# Minibinder substitutions against a Robiginitomaculaceae GFA family protein

The target is a GFA family protein from Robiginitomaculaceae.

Target sequence: MTENETPKVHGHCLCKGIRFTMDAPAYLNACHCDDCRRFGGGPFIGPDFADLSFDADPTLQWYRSSDWAERGFCSRCGSSMFYRIIKNPSKIGVTIGALQDLPNGLSIKTEFFIDRKPDCYVFEGERERLTAEQVFALYPEDEA

Starting binder: QELSDEEFAEELLKIMRQARKEMKENPNGKDNPNVQSALSVFAFFRGFYEEVMARKSGTKKSRRKRRQ

Predicted starting complex, target first:
């Protein structure tokens, strides 16, 4: 077993005006909420937040999609790529569609907003599938 | 502008509290884009949040490197 370093993966938009590098993810989540599906044309599948190193970003633009979040896309080619929260914009969610070289063996650990998923598709396999209410139940309601 | 891990975890909780409030104030709150967005934020930062909370409670796993 070696723990010398985490492999790197690279990503880009269709036109390569946005290019970046990140640590290879160990697992993925899928979000079926309305905004994710409208933004990218399907569920947003990606790892937990990532620290990205941008090699180029001259066409990167952000759309404020809610009080908390922005969605990143390429203004030249239209690729829907990223999501971040406004209060900590350096931590970025990346769609696996933007990644060029995914490691083998990645799996979706959790599907979120399963209650909003269209019934025309299903991801096979056993995994956590959570409704909005079940996500609320994971966290304390009023902790000081 | 950069938040520490602990500050970011606190911001995540604030976002979740606000989303709960909005859901309570609207019978159809689950369709509210702000509520959905808050839950999506927390969904993608769940692993991070759990690690930070474990560290604060003193259950952070320690890694001993090389004997003396």
């Amino acid at each position: 077993m070696t723990e010398n370093e985490t492999p790197k993966v690279h990503g880009h938009c269709l036109c390569k005006g946005i290019r970046f590098t990140m640590d290879a993810p160990a697992y993925l989540n899928a979000c079926h909420c309305d905004d994710c599906r409208r933004f990218g044309g399907g569920p947003f599948i990606g790892p937990d937040f990532a620290d990205l190193s941008f090699d180029a970003d001259p066409t990167l633009q952000w759309y404020r999609s809610s009080d908390w979040a922005e969605r990143g896309f390429c203004s030249r080619c239209g690729s829907s790529m990223f999501y971040r929260i406004i209060k900590n914009p350096s931590k970025i969610g990346v769609t696996i569609g933007a990644l060029q070289d995914l490691p083998n063996g990645l799996s979706i650990k959790t599907e979120f907003f399963i209650d909003r998923k269209p019934d025309c598709y299903v991801f096979e396999g056993e995994r956590e599938r959570l409704t909005a209410e079940q996500v609320f139940a994971l966290y304390p309601e009023d902790e000081a | 502008q950069e938040l520490s891990d602990e500050e970011f975890a606190e911001e995540l909780l604030k976002i979740m509290r606000q989303a709960r409030k909005e859901m309570k104030e609207n019978p159809n709150g689950k369709d509210n884009p702000n509520v959905q967005s808050a839950l999506s934020v927390f969904a993608f930062f769940r692993g991070f949040y759990e690690e930070v909370m474990a560290r604060k409670s003193g259950t952070k796993k320690s890694r001993r490197k090389r004997r003396q």

All structures and binding outcomes described here come from computation, and none from experiment.

## The binder's tail and the edges of the interface

Step 1, K65Q, leaves computed binding about the same. The position lies in the binder's C-terminal tail, where neither lysine nor glutamine holds a steady contact with the target. The starting design remains the parent, the best design so far, on which each substitution is made.

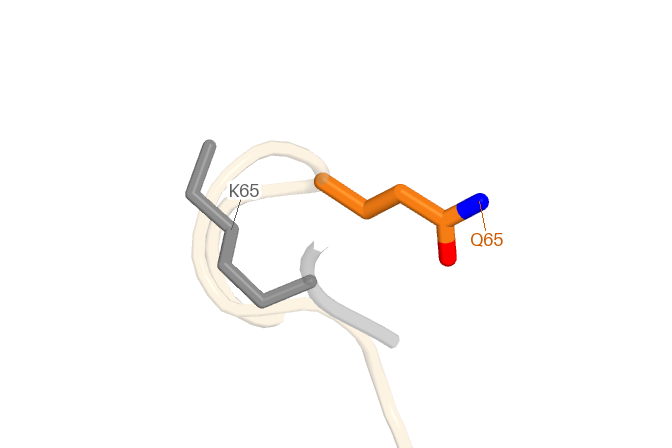
K65Q, with the old binder laid onto the new pose and no target residue close enough to draw; in close-ups, old side chains are gray, new ones orange and target residues blue. These views use one predicted model apiece and draw its polar contacts as dashes; the text goes by what most predictions agree on, which may be fewer bonds.

In step 2, Q36E makes no appreciable difference to predicted binding and is not kept. Gln36, early in the binder's second helix, hydrogen-bonds to the backbone of target Asp34. Glutamate instead lies against target Cys33 and Phe113 and forms a salt bridge with Arg116. It also brings negative charge close to Asp34, which may offset the new attraction.

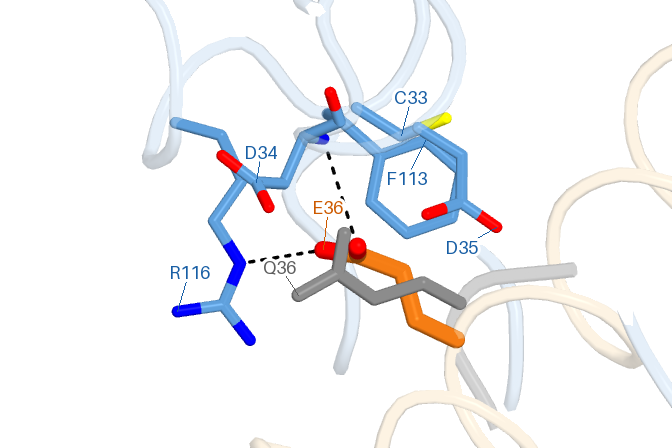
Q36E with target Cys33, Asp34, Asp35, Phe113 and Arg116.

With R17E+K30Y, step 3 is about as likely to bind as the parent, by the model. In the first helix, Arg17 only grazes target residues 141 to 143, and its replacement meets the like charge of Asp142. In the loop between the helices, Lys30 has no steady partner, whereas tyrosine rests on target Ala132, Glu133 and Phe136 and hydrogen-bonds to the Glu133 backbone. The effects may cancel, or both may be small. Neither substitution is retained.

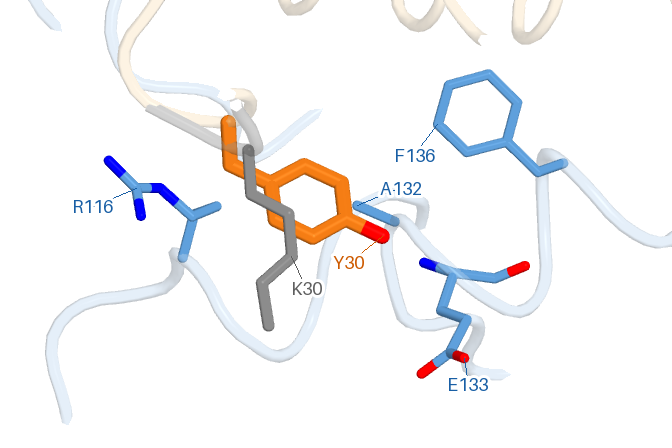
K30Y with target Arg116, Ala132, Glu133 and Phe136.

## Around target Trp68 and Phe136

Computed binding holds level in step 4, A19S. Serine sits against target Phe136 just as alanine does, so this first-helix position appears to tolerate a small polar group. The parent keeps Ala19.

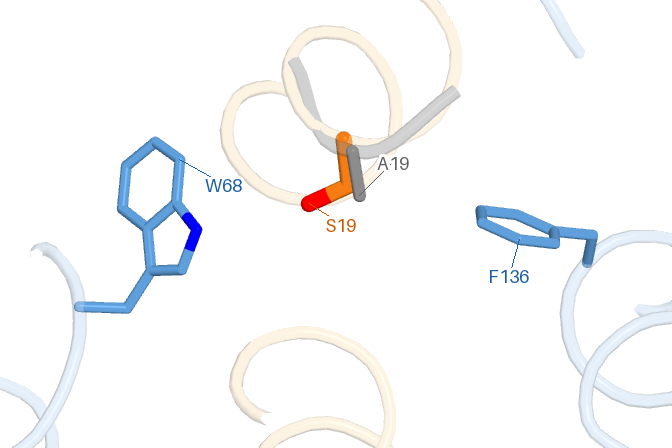
A19S with target Trp68 and Phe136.

Step 5 combines A19R+N34Q, with no clear change in predicted binding. Arg19 gives up the contact with target Phe136 and only brushes Trp68. At the start of the second helix, Asn34 hydrogen-bonds to target Asp67 and touches Trp68, while the longer glutamine finds no steady partner. These contacts seem dispensable, although new ones from binder Glu2 and Arg17 could be compensating. The pair is set aside.

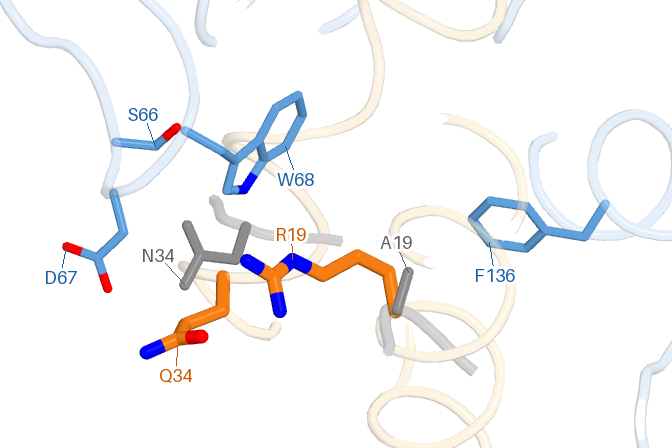
A19R+N34Q with target Ser66, Asp67, Trp68 and Phe136.

A38S, in step 6, neither raises nor lowers computed binding appreciably. Ala38 in the second helix lies on target Trp68, and serine scarcely reaches that ring. This small contact apparently contributes little, and alanine stays.

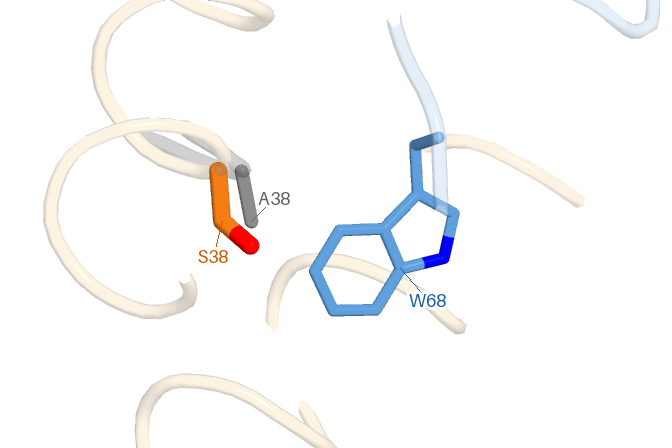
A38S with target Trp68.

Step 7 introduces S37Q, and the modelled likelihood of binding is much as before. In the second helix, Ser37 hydrogen-bonds to target Ser66. Glutamine reaches farther, bonding to target Asp35 and the Ser65 backbone and lying against Ser66 and Trp68. Meanwhile binder Asn34 loses its hold on target Asp67, so the result may reflect an even exchange. Serine is retained.

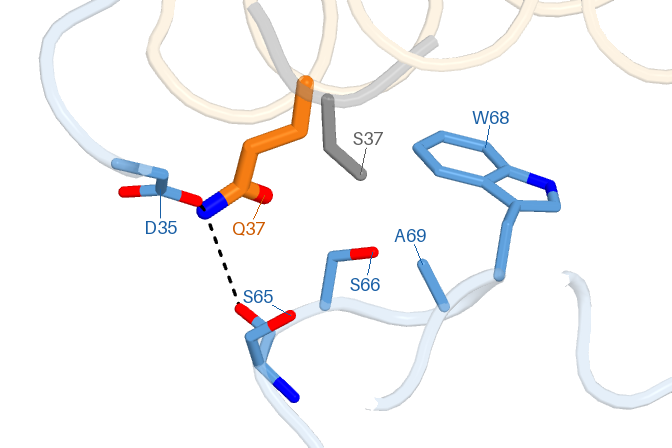
S37Q with target Asp35, Ser65, Ser66, Trp68 and Ala69.

For V35F, step 8, computed binding is essentially unchanged. Valine and phenylalanine both contact target Phe136 from the second helix, and the larger side chain picks up no further partner. The starting design is still the parent.

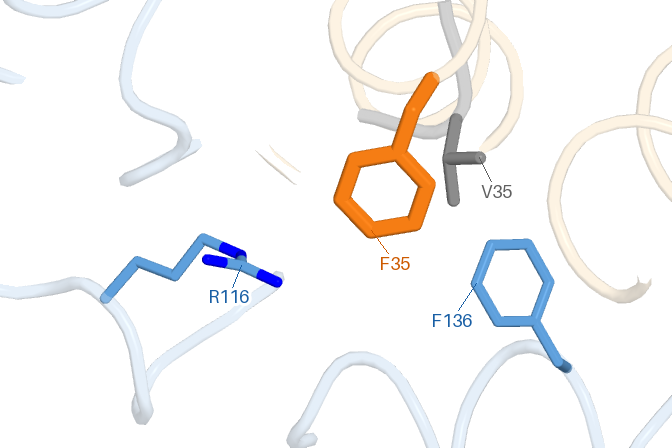
V35F with target Arg116 and Phe136.

## The second helix, near target Tyr139 and Asp35

In step 9, F42W+S62P, computed binding goes up. Phe42, midway along the second helix, rests on target Tyr139, and tryptophan spans both Val135 and Tyr139. Position 62, in the tail, has no steady contact as either serine or proline. The broader ring covering more nonpolar surface is a plausible explanation, but this step cannot separate the two substitutions. Both enter the new parent.

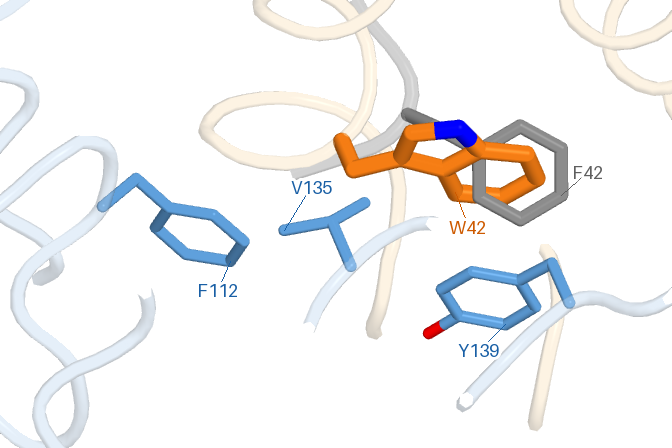
F42W with target Phe112, Val135 and Tyr139.

Step 10, Y49Q, is less likely to bind, by the model, and is discarded. Two helical turns beyond binder Trp42, Tyr49 lies against target Tyr139, while glutamine makes no lasting contact. Binder Leu13 and Arg20 now touch Tyr139, but they do not seem to replace the pairing of the two aromatic rings.

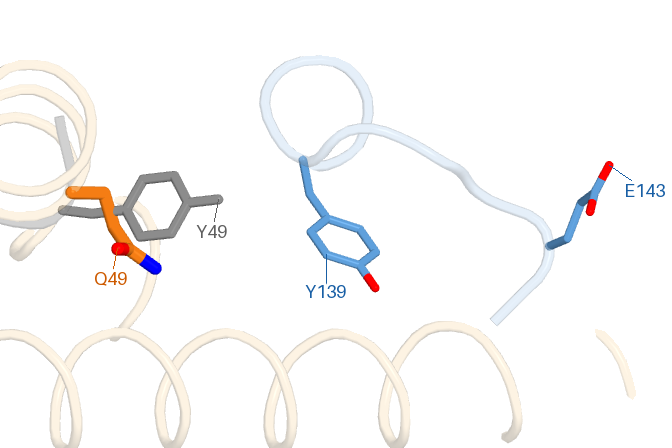
Y49Q with target Tyr139 and Glu143.

Q36R raises computed binding in step 11. In this parent, Gln36 hydrogen-bonds to target Asp34 and touches Phe113 and Arg116. Arginine trades these contacts for a salt bridge with target Asp35, despite the like charge of target Arg38 nearby. As glutamate brought no gain here, the neighboring aspartates appear to favor a positive partner. Binder Glu2 also gains contacts with target Asn88, Pro89 and Ser90, which may contribute. Arg36 is carried forward.

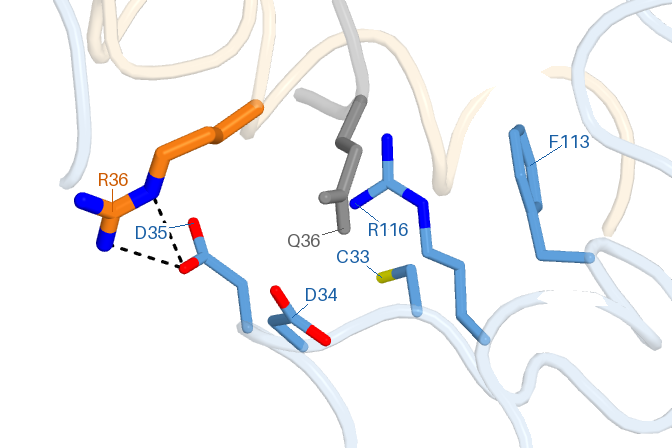
Q36R with target Cys33, Asp34, Asp35, Phe113 and Arg116.

## Around target Ile85 and Phe113

Step 12 makes F8R, and computed binding falls sharply. Phe8, early in the first helix, sits against target Ile85, Asn88 and Lys91. Arginine hydrogen-bonds to Asn88, but it loses Ile85 and puts a positive charge beside Lys91. Binder Glu2 also loses the contacts it has just gained. Lost nonpolar contact and charge repulsion probably both count, and the parent keeps Phe8.

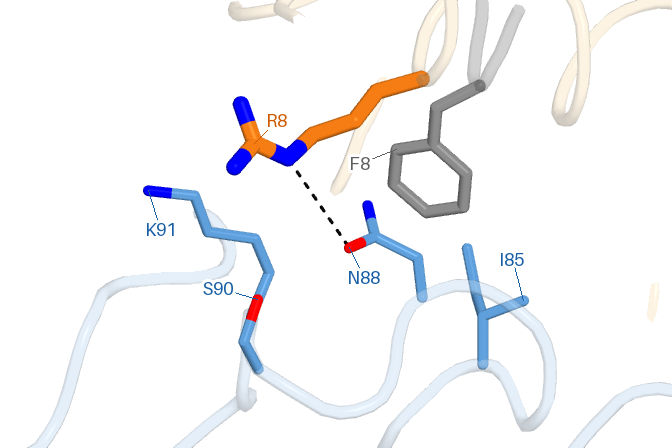
F8R with target Ile85, Asn88, Ser90 and Lys91.

With L39M in step 13, the design is more likely to bind, by the model. Both side chains reach from the second helix to target Cys33, Phe113 and Phe136, so the local contacts do not explain the gain. Flexible, unbranched methionine may fit among them more comfortably, and binder Phe48 newly touches target Lys91. This design becomes the parent.

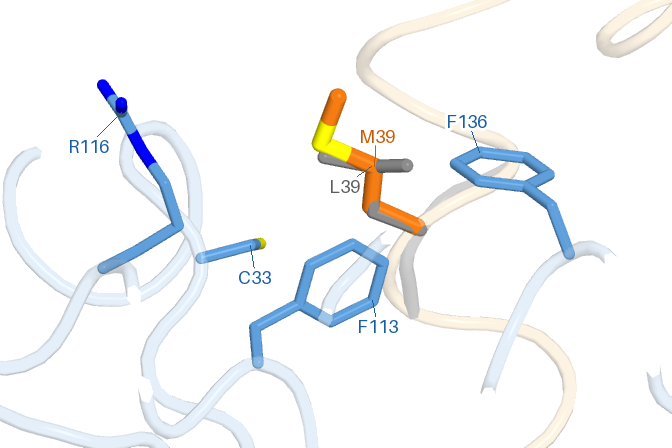
L39M with target Cys33, Phe113, Arg116 and Phe136.

I15N, in step 14, is far less likely to bind, by the model, and is dropped. From the first helix, Ile15 bridges target Trp68 and Ile85, while asparagine keeps only Trp68. A polar amide is probably a poor match for this nonpolar surface, even though binder Leu12 now contacts Ile85.

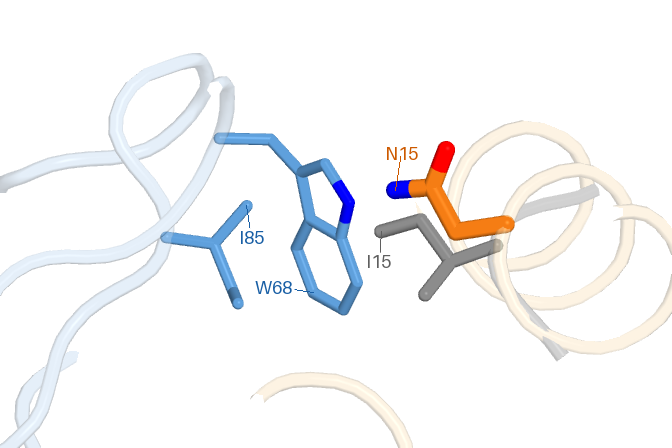
I15N with target Trp68 and Ile85.

## The body of the second helix and the tail

Step 15 applies S37Q to the current parent, and computed binding goes down. Ser37 here already hydrogen-bonds to target Ser65 and Ser66 and touches Trp68. Glutamine bonds to target Asp35, Ser65 and Arg71 and adds contact with Ala69. However, binder Glu2 loses contacts with target residues 88 to 90 and approaches the like charge of Asp51. The same substitution is neutral in step 7, so its cost seems to depend on the surrounding design, perhaps through a shift in pose. Ser37 stays.

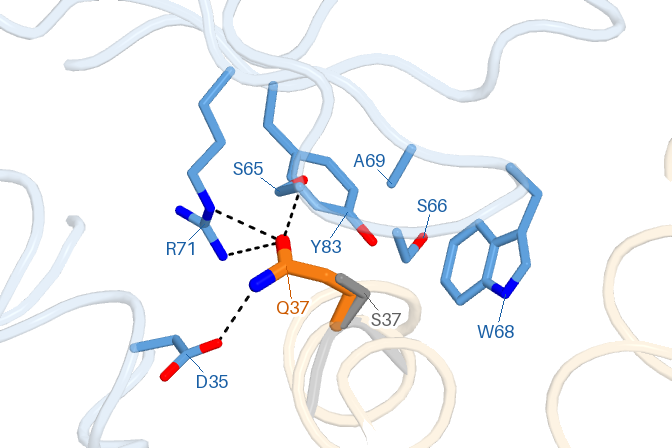
S37Q with target Asp35, Ser65, Ser66, Trp68, Ala69, Arg71 and Tyr83.

Computed binding drops steeply in step 16, W42F. In this parent, Trp42 contacts target Phe112, Leu138 and Tyr139. Phenylalanine keeps Tyr139 but exchanges the other two for Val135 and Phe136, and the binder's Glu2 contacts again recede. Because Pro62 is still present, this reversal isolates the value of tryptophan in the current design and suggests that it also drives the gain in step 9. Trp42 is retained.

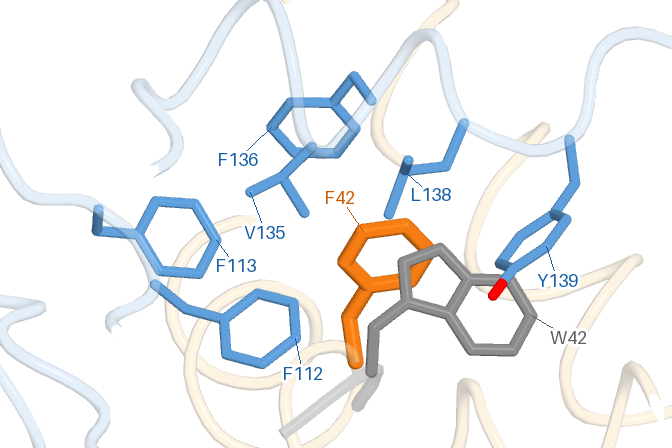
W42F with target Phe112, Phe113, Val135, Phe136, Leu138 and Tyr139.

Step 17, R66T, leaves the predicted likelihood of binding about where it is. Arg66 in the tail only skims target Thr6, and threonine has no steady partner, so there is little to lose. The parent is unchanged.

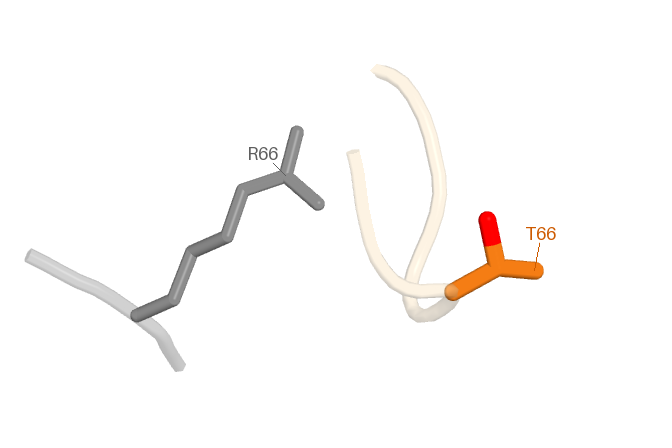
R66T, with the old binder laid onto the new pose and no target residue close enough to draw.

In step 18, F44L+E50A, computed binding goes down markedly. Binder Phe44, in the second helix, lies against target Phe44, Tyr83 and Gly93. Leucine keeps the two aromatic partners and a backbone hydrogen bond to target Phe49, but no longer reaches Gly93. Farther along the helix, Glu50 hydrogen-bonds to target Tyr139, a contact that alanine cannot make. Binder Glu2 loses contacts here too. Either substitution or both could be responsible, and neither is kept.

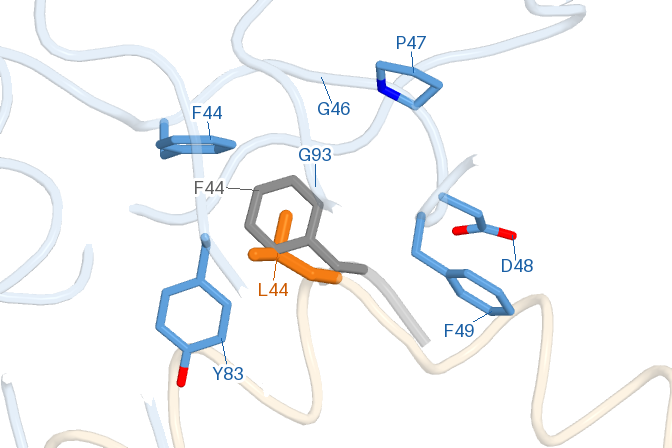
F44L with target Phe44, Gly46, Pro47, Asp48, Phe49, Tyr83 and Gly93.

## The resulting design and the target's preferences

The best design overall is that of step 13, carrying Q36R+L39M+F42W+S62P. By the model it is far more likely to bind than the starting design, and its interface is predicted with confidence.

Final binder: QELSDEEFAEELLKIMRQARKEMKENPNGKDNPNVRSAMSVWAFFRGFYEEVMARKSGTKKPRRKRRQ

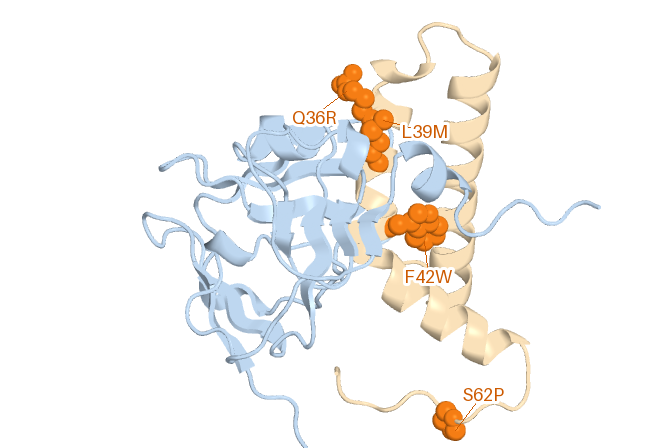
The whole final complex, with the target pale blue, the binder pale orange and the side chains that differ from the start as orange spheres.

The predictions favor nonpolar and aromatic side chains on both binder helices. On the first, Phe8 and Ile15 cover target Ile85, with Ile15 also meeting Trp68. On the second, methionine is preferred to leucine at position 39, among target Cys33, Phe113 and Phe136. Position 42 calls for tryptophan against target Phe112, Leu138 and Tyr139, and position 49 for an aromatic ring on Tyr139. Binder Phe44 and Glu50 are best kept, although their separate contributions are unresolved.

Among the polar positions, the model prefers arginine at 36, paired with target Asp35, and a small serine at 37, beside target Ser65 and Ser66. It disfavors positive charge at position 8 near target Lys91, amides at 15 and 49, and a smaller ring at 42. The substitutions tried at binder positions 17, 19, 30, 34, 35 and 38, and at 65 and 66 in the tail, barely move computed binding, even where they add contacts.